The starting design is a nanobody (VHH) of 121 residues, and the prediction finds no settled way for it to sit on its target. That target is a THIF-type NAD/FAD binding fold domain-containing protein from Petrosaviidae, and the sequence used may be just one domain of it.

Target sequence: MGGGGGAEEELTAQETALYDRQIRVWGVDAQKRLSKAHVLVCGMNGTTTEFCKNIVLAGVGSLSLMDDHLVTEDDLNANFLIPHDESIYGGRSRAEVCCESLKDFNPMVRVAVEKGEPSLVFFIGLGVRIRST

Starting nanobody: QVQLQESGGGLVQAGGSLRLSCAASGRTLIIITMGWYRQAPGKERELVATIRRSGITNYADSVRGRFTIARDNAKNTVYLQMNSLNPEDTAVYYCNALDPGGPFGPAENYWGQGTQVTVSS

Backbone model:
């Protein structure tokens, strides 16, 4: 494990308590690296919503969502992140609604909508490389 | 684990009001949804109201406009203000809290022991 730089941020007491179980599995250094990771997810469907939930709960540094399709009734059955309340989802994109729901899972993770165009690089890089020790 | 402590149930006349409270305690966690369910004798437990950490609410049609759910995130406490009560609201009211878990811990639903609400005509 090389010294990365002059200042390495420690996990706060709140972070340590919140992530206690996973720190016991992969260690505090892995958790710190995860907290600096940036992930882009393109397309909000059943599989990607489960992935987003898990990395948000794990404490990824930030998560960007790219999906400008407006929510439809079919999405209500397929996407557990979308509330069944038209006053919330009406006229909004899947990414916008899912972003709000994901912030509920872990307020320490930065979740945002990305309006850029998806690319093949993003599909290959869905798994943002978490630097190993 | 998480414990839910309910209070505020009792006997009330039709047209009256009652306020239920439920406080979650235990290990440090982020509870994303809290809510109330109820079960009348001989019936299945049914949703009454839920509220997300963000404040987004959901109500059963039978209580919409009469009941109001609120939460205090700092205290991990949820409240149910019940107005214009009628005898059909008579039931045991259960507090519920959803802990989403983490990558190595399961999501868990926690339930209170229930508090009786009886509405006399």

All structures and binding effects here are computed, not measured. Residues are numbered sequentially along each chain, not by an antibody scheme. Every swap is made in the binder, and each trial is compared with the template, the best design up to that point.

What does F104H do in CDR3? With the binder's placement uncertain, its Phe104 has no known partner. Computed binding goes down. The variant also lacks a dependable pose, so contacts cannot explain the result, though histidine offers a smaller, more polar ring than phenylalanine.

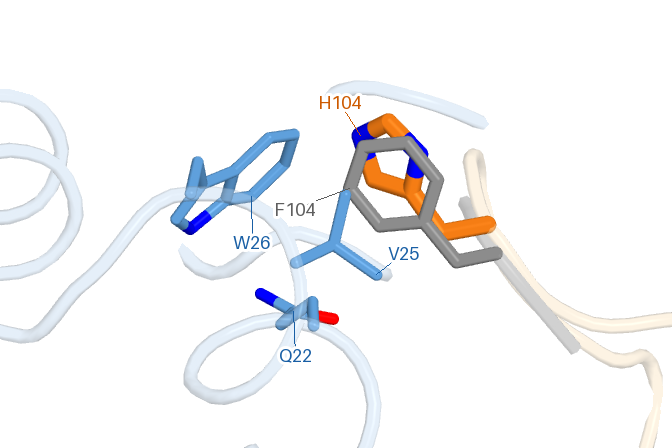
F104H is shown with the old side chain in gray, the new one in orange, and target residues Gln22, Val25 and Trp26 in blue. Each close-up shows one of several predicted models, with close polar atoms joined by dashes; the text counts only contacts that most of the models share.

How do I56L in CDR2 and G101S in CDR3 fare together? Neither Ile56 nor Gly101 of the binder can be assigned a contact. The pair is expected to reduce affinity, and the pose stays unresolved. One swap moves a side-chain branch and the other restricts a flexible backbone, but their effects cannot be separated.

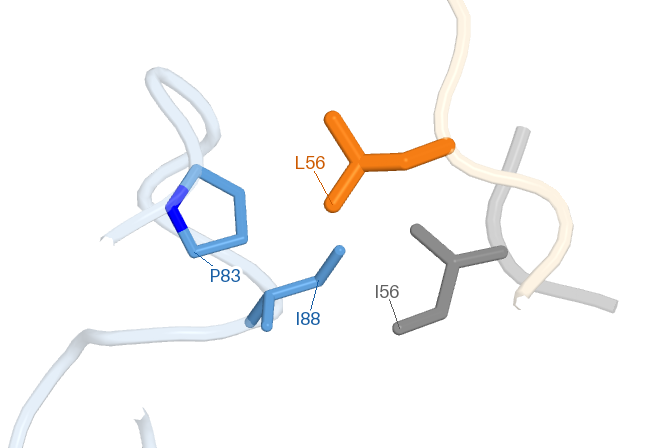
I56L is shown with target residues Pro83 and Ile88.

What happens when CDR1 receives both L29S and I32P? The binder's Leu29 and Ile32 are hydrophobic, with no established partners. Computed binding stays about the same, and the binder still has no reliable position. Both swaps could be neutral, or one could be cancelling the other.

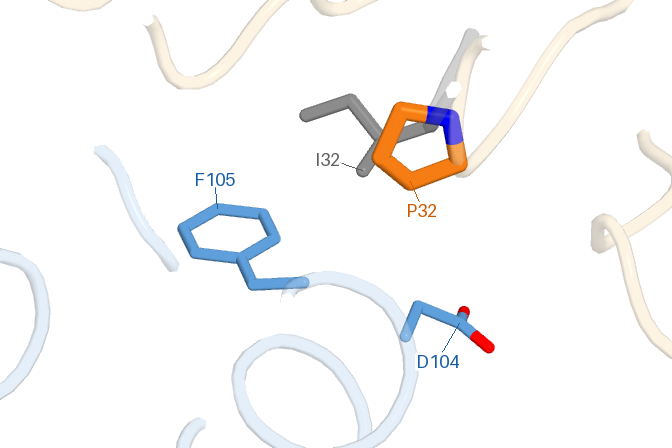
I32P is shown with target residues Asp104 and Phe105.

What comes of pairing I30V in CDR1 with S54A in CDR2? What the binder's Ile30 and Ser54 touch is unknown at this stage. The modelled interface is essentially unchanged. Removing a methyl group from one side chain and a hydroxyl from the other leaves the placement as uncertain as before.

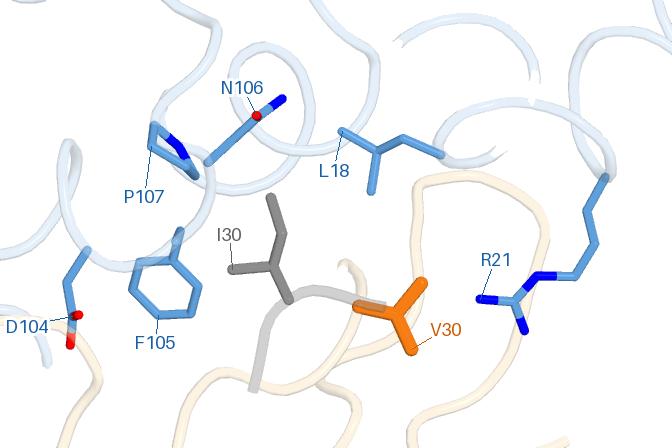
I30V is shown with target residues Leu18, Arg21 and Asp104 through Pro107.

How does CDR3 respond to P103E? The binder's Pro103 constrains the loop backbone but has no identifiable contact. Here the modelled interface deteriorates. No trustworthy pose emerges, so it is only a guess that the loop suffers from the lost ring or the added negative charge.

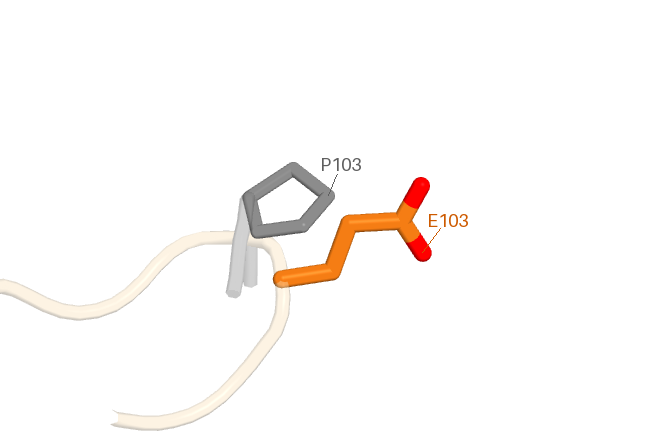
P103E is shown with the old binder laid onto the new pose and no target residue close enough to be drawn.

What is the effect of R53L in CDR2? The binder's Arg53 is long and positively charged, and its partners are likewise undetermined. The swap is expected to reduce affinity. Leucine gives up both reach and charge, but without a credible pose neither loss can be tied to the target.

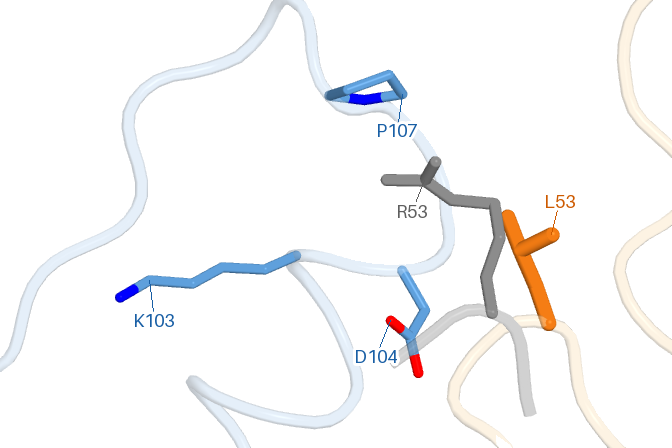
R53L is shown with target residues Lys103, Asp104 and Pro107.

What does I32P do on its own? The template is still the starting design, where Ile32 in CDR1 has no assignable contact. Computed binding goes up, and this variant becomes the template. The binder now takes a defined position, with its Pro32 resting against Asp104 and Phe105 on a target helix.

Proline's ring restricts the backbone and offers a compact nonpolar surface, so it may both shape CDR1 and fit against the target's aromatic ring. Since I32P made no difference alongside L29S, the serine probably offset its benefit.

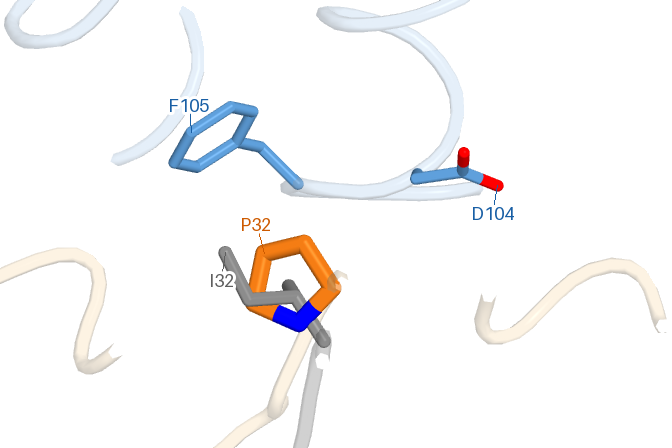
I32P is shown with target residues Asp104 and Phe105.

What follows from P32K at the same position? The binder's Pro32 lies against the target's Asp104 and Phe105. Computed binding falls, and the pose becomes uncertain again. Lysine could in principle pair with the aspartate, but a long, flexible, charged side chain seems a poor substitute for the ring.

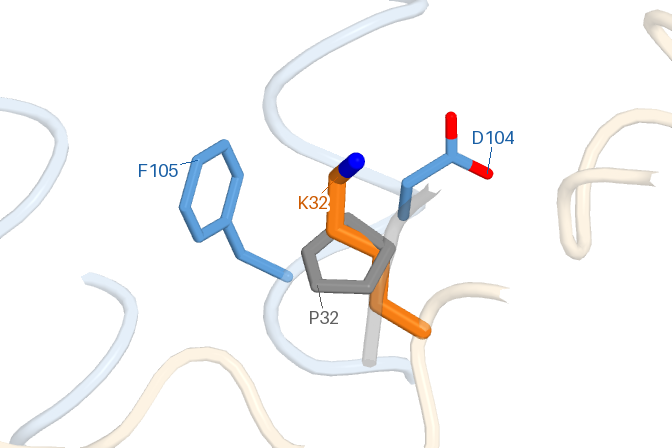
P32K is shown with target residues Asp104 and Phe105.

And how does P32G compare? It replaces the same proline, which touches the target's Asp104 and Phe105. The modelled interface deteriorates sharply, leaving no dependable pose. Glycine removes both the contact surface and the backbone restraint. Among isoleucine, lysine, glycine and proline, only proline is both compact and rigid, which may be why the template keeps it.

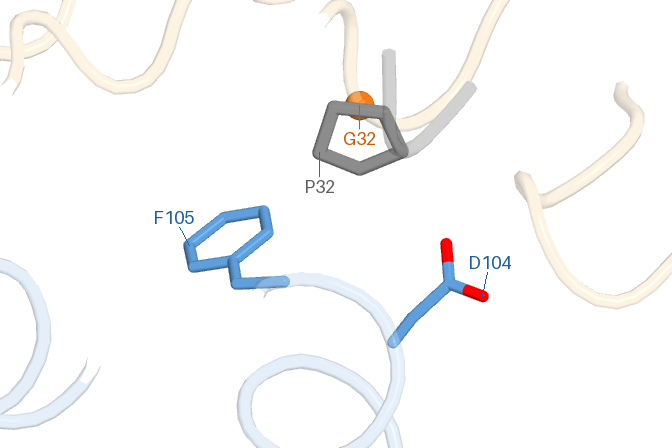
P32G is shown with target residues Asp104 and Phe105.

What does T28P do earlier in CDR1? The binder's Thr28 only grazes Ala17 on a target helix. This swap is expected to enhance affinity and joins the template. Pro28 makes fuller contact with the target's Ala17, and over in CDR3 the binder's Phe104 gains a contact with the target's Gln22. A nonpolar ring suits alanine's methyl group, and a stiffer CDR1 may help seat the whole binder.

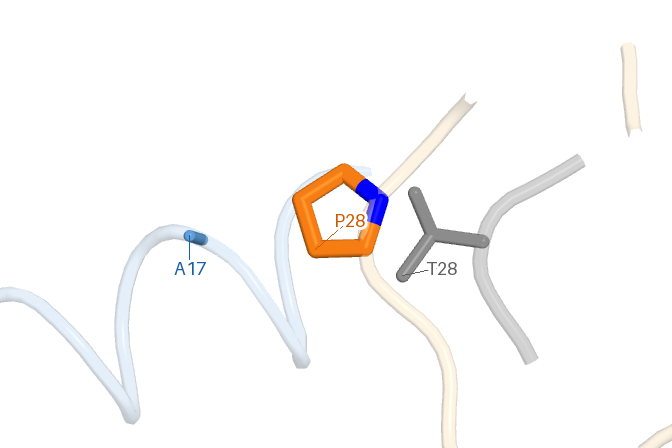
T28P is shown with target residue Ala17.

What happens with I30F in CDR1 and G105D in CDR3? The binder's Ile30 touches the target's Leu18, Asn106 and Pro107, while its Gly105 has no lasting contact. The modelled interface improves, and both swaps are carried forward.

Phe30 keeps the isoleucine's partners and also reaches the target's Met108, spanning a largely nonpolar patch between a helix and a loop. The binder's new Asp105 forms a salt bridge with the target's Arg21. Either change could help, and this trial cannot divide the credit.

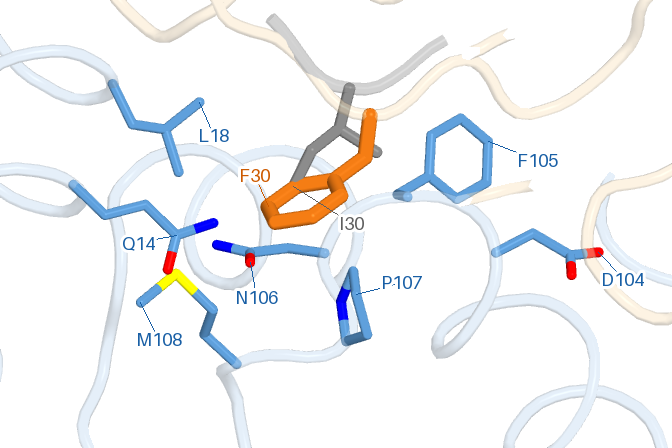
I30F is shown with target residues including Leu18, Asn106, Pro107 and Met108.

How does R53Y fare in CDR2? The binder's Arg53 now lies along the target's Asp104 and Pro107. Computed binding drops. Tyr53 touches the same residues, and the binder's Ser54 gains a hydrogen bond to the target's Asp104, but the binder's Ile56 loses its contact with the target's Ile88.

The ring may shift CDR2 unfavorably. As leucine also did worse here, a flexible, positive side chain may be what suits the nearby aspartate, although no salt bridge is seen.

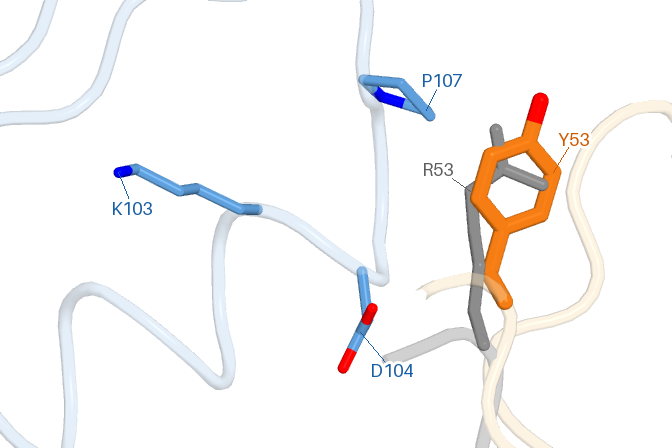
R53Y is shown with target residues Lys103, Asp104 and Pro107.

What does F30G do to CDR1? The binder's Phe30 covers the target's Leu18, Asn106, Pro107 and Met108. Computed binding holds roughly level, and the template retains phenylalanine.

Gly30 makes no steady contact, but its neighbors step in: the binder's Pro28 reaches the target's Leu18, and its Leu29 meets the target's Pro107 and Met108. The patch apparently can be covered in more than one way. This also hints, without proving it, that G105D contributed to the earlier paired gain.

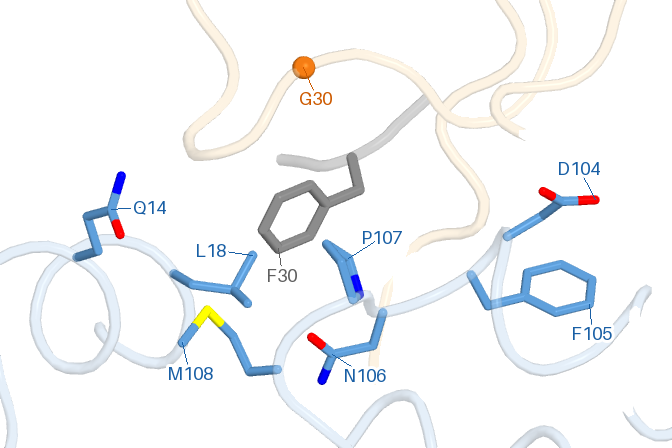
F30G is shown with target residues including Leu18, Asn106, Pro107 and Met108.

What about L98Q, at the base of CDR3? The binder's Leu98 has no persistent contact with the target. Computed binding rises, so the swap enters the template. Gln98 makes no persistent contact either, and the contacts therefore do not explain the gain. A polar side chain here might alter how the loop is supported.

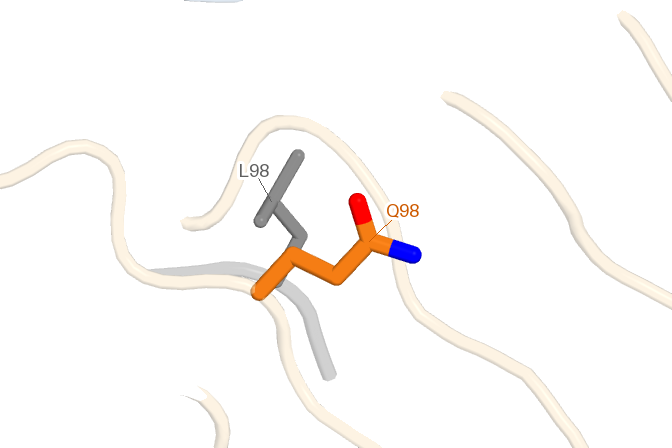
L98Q is shown with no target residue close enough to be drawn.

How does T33S affect the design? The binder's Thr33 follows Pro32 in CDR1 and does not steadily engage the target. Expected affinity is about the same, and threonine stays. Ser33 is no more engaged, and it keeps the hydroxyl, so the missing methyl group seems to matter little.

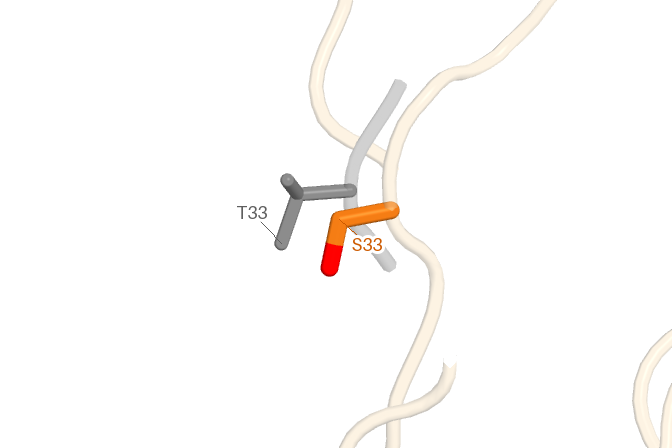
T33S is shown with no target residue close enough to be drawn.

What results from L29D in CDR1 together with F104H in CDR3? The binder's Leu29 brushes the target's Leu18, and its Phe104 sits against the target's Gln22, Val25 and Trp26. Computed binding goes down steeply, and the pose can no longer be trusted.

Aspartate brings charge toward a nonpolar patch, while histidine probably suits the valine and tryptophan less well than phenylalanine does. F104H alone was unfavorable in the starting design, and serine at binder position 29 also appeared costly, so both swaps may contribute.

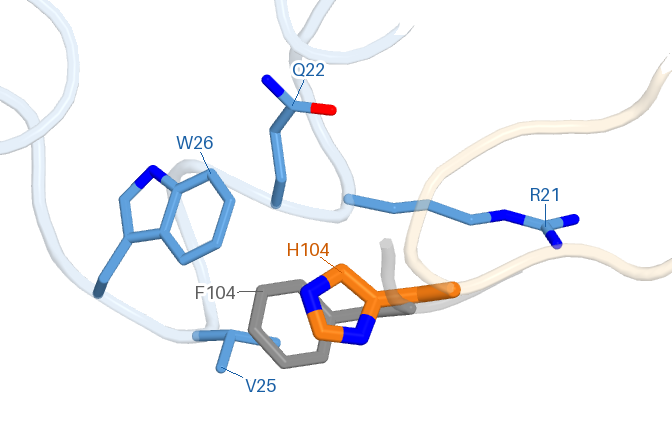
F104H is shown with target residues Arg21, Gln22, Val25 and Trp26.

How do I56S in CDR2 and P100K in CDR3 work out? The binder's Ile56 meets the target's Ile88, and its Pro100 nestles against the target's Leu57 and Phe105. The pair is expected to reduce affinity greatly.

Ser56 hardly reaches the target's Ile88, while Lys100 keeps the target's Phe105 but loses Leu57. Each swap puts a polar or charged group where nonpolar surfaces met. That is a plausible cause, though the share of each is unknown.

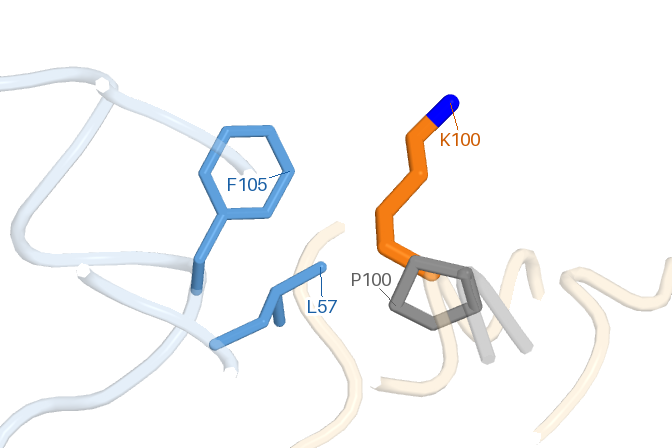
P100K is shown with target residues Leu57 and Phe105.

What do F30W in CDR1 and P100M in CDR3 do together? In the current template, the binder's Phe30 touches the target's Leu18, Pro107 and Met108, and its Pro100 touches the target's Leu57 and Phe105. The modelled interface deteriorates markedly.

Trp30 hydrogen-bonds to the target backbone at Asp104 and Phe105 and still contacts Pro107, but leaves Leu18 and Met108. Met100 keeps the proline's partners. The binder's Ser54 gains a hydrogen bond to the target's Asp104, while its Arg53 loses contact with that residue. The new hydrogen bonds may not repay the lost nonpolar cover, or CDR3 may need proline's rigidity; neither swap is isolated.

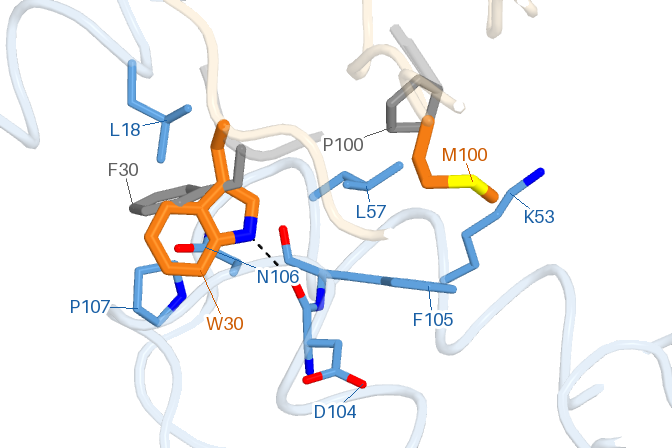
F30W and P100M are shown with target residues including Leu18, Leu57, Asp104, Phe105 and Pro107.

The best design overall carries T28P, I30F, I32P, L98Q and G105D. Its computed binding is far better than that of the start, and its interface is predicted with moderate confidence.

Final nanobody: QVQLQESGGGLVQAGGSLRLSCAASGRPLFIPTMGWYRQAPGKERELVATIRRSGITNYADSVRGRFTIARDNAKNTVYLQMNSLNPEDTAVYYCNAQDPGGPFDPAENYWGQGTQVTVSS

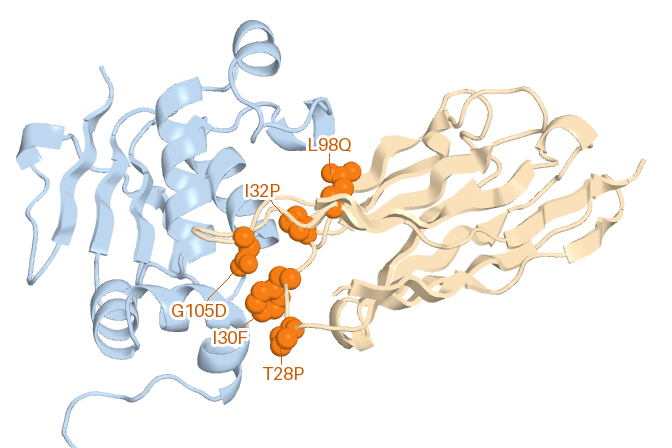
The whole final complex is shown with the target in pale blue, the binder in pale orange, and the side chains that differ from the start as orange spheres.

On this target, the predictions favor compact rings and nonpolar side chains laid against the helices. In CDR1, the best-supported choice is Pro32 against the target's Asp104 and Phe105, with Pro28 against the target's Ala17. The binder's Phe30 covers the target's Leu18, Pro107 and Met108, though glycine does about as well when its neighbors take over.

In CDR2, the predictions favor keeping Arg53 beside the target's Asp104 and a hydrophobic Ile56 against the target's Ile88. The binder's Arg52 hydrogen-bonds to the target's Ser101, and its Ser54 makes a backbone hydrogen bond with the target's Asp104.

In CDR3, Pro100 meets the target's Leu57 and Phe105, Pro103 meets the target's Gln22, Trp26 and Ala58, and aromatic Phe104 meets the target's Gln22, Val25 and Trp26. The binder's Asp105 lies against the target's Arg21, a sensible place for negative charge, although the final model shows contact without the earlier salt bridge. Glutamine is favored at binder position 98 for reasons the contacts leave open.

The predictions argue against replacing the binder's prolines at 32, 100 and 103, trading its Arg53 for leucine or tyrosine, or putting polar groups at its positions 29, 56 and 104, though several of these warnings rest on paired swaps. They also give no reason to pursue an extra hydrogen bond at the cost of existing nonpolar contact.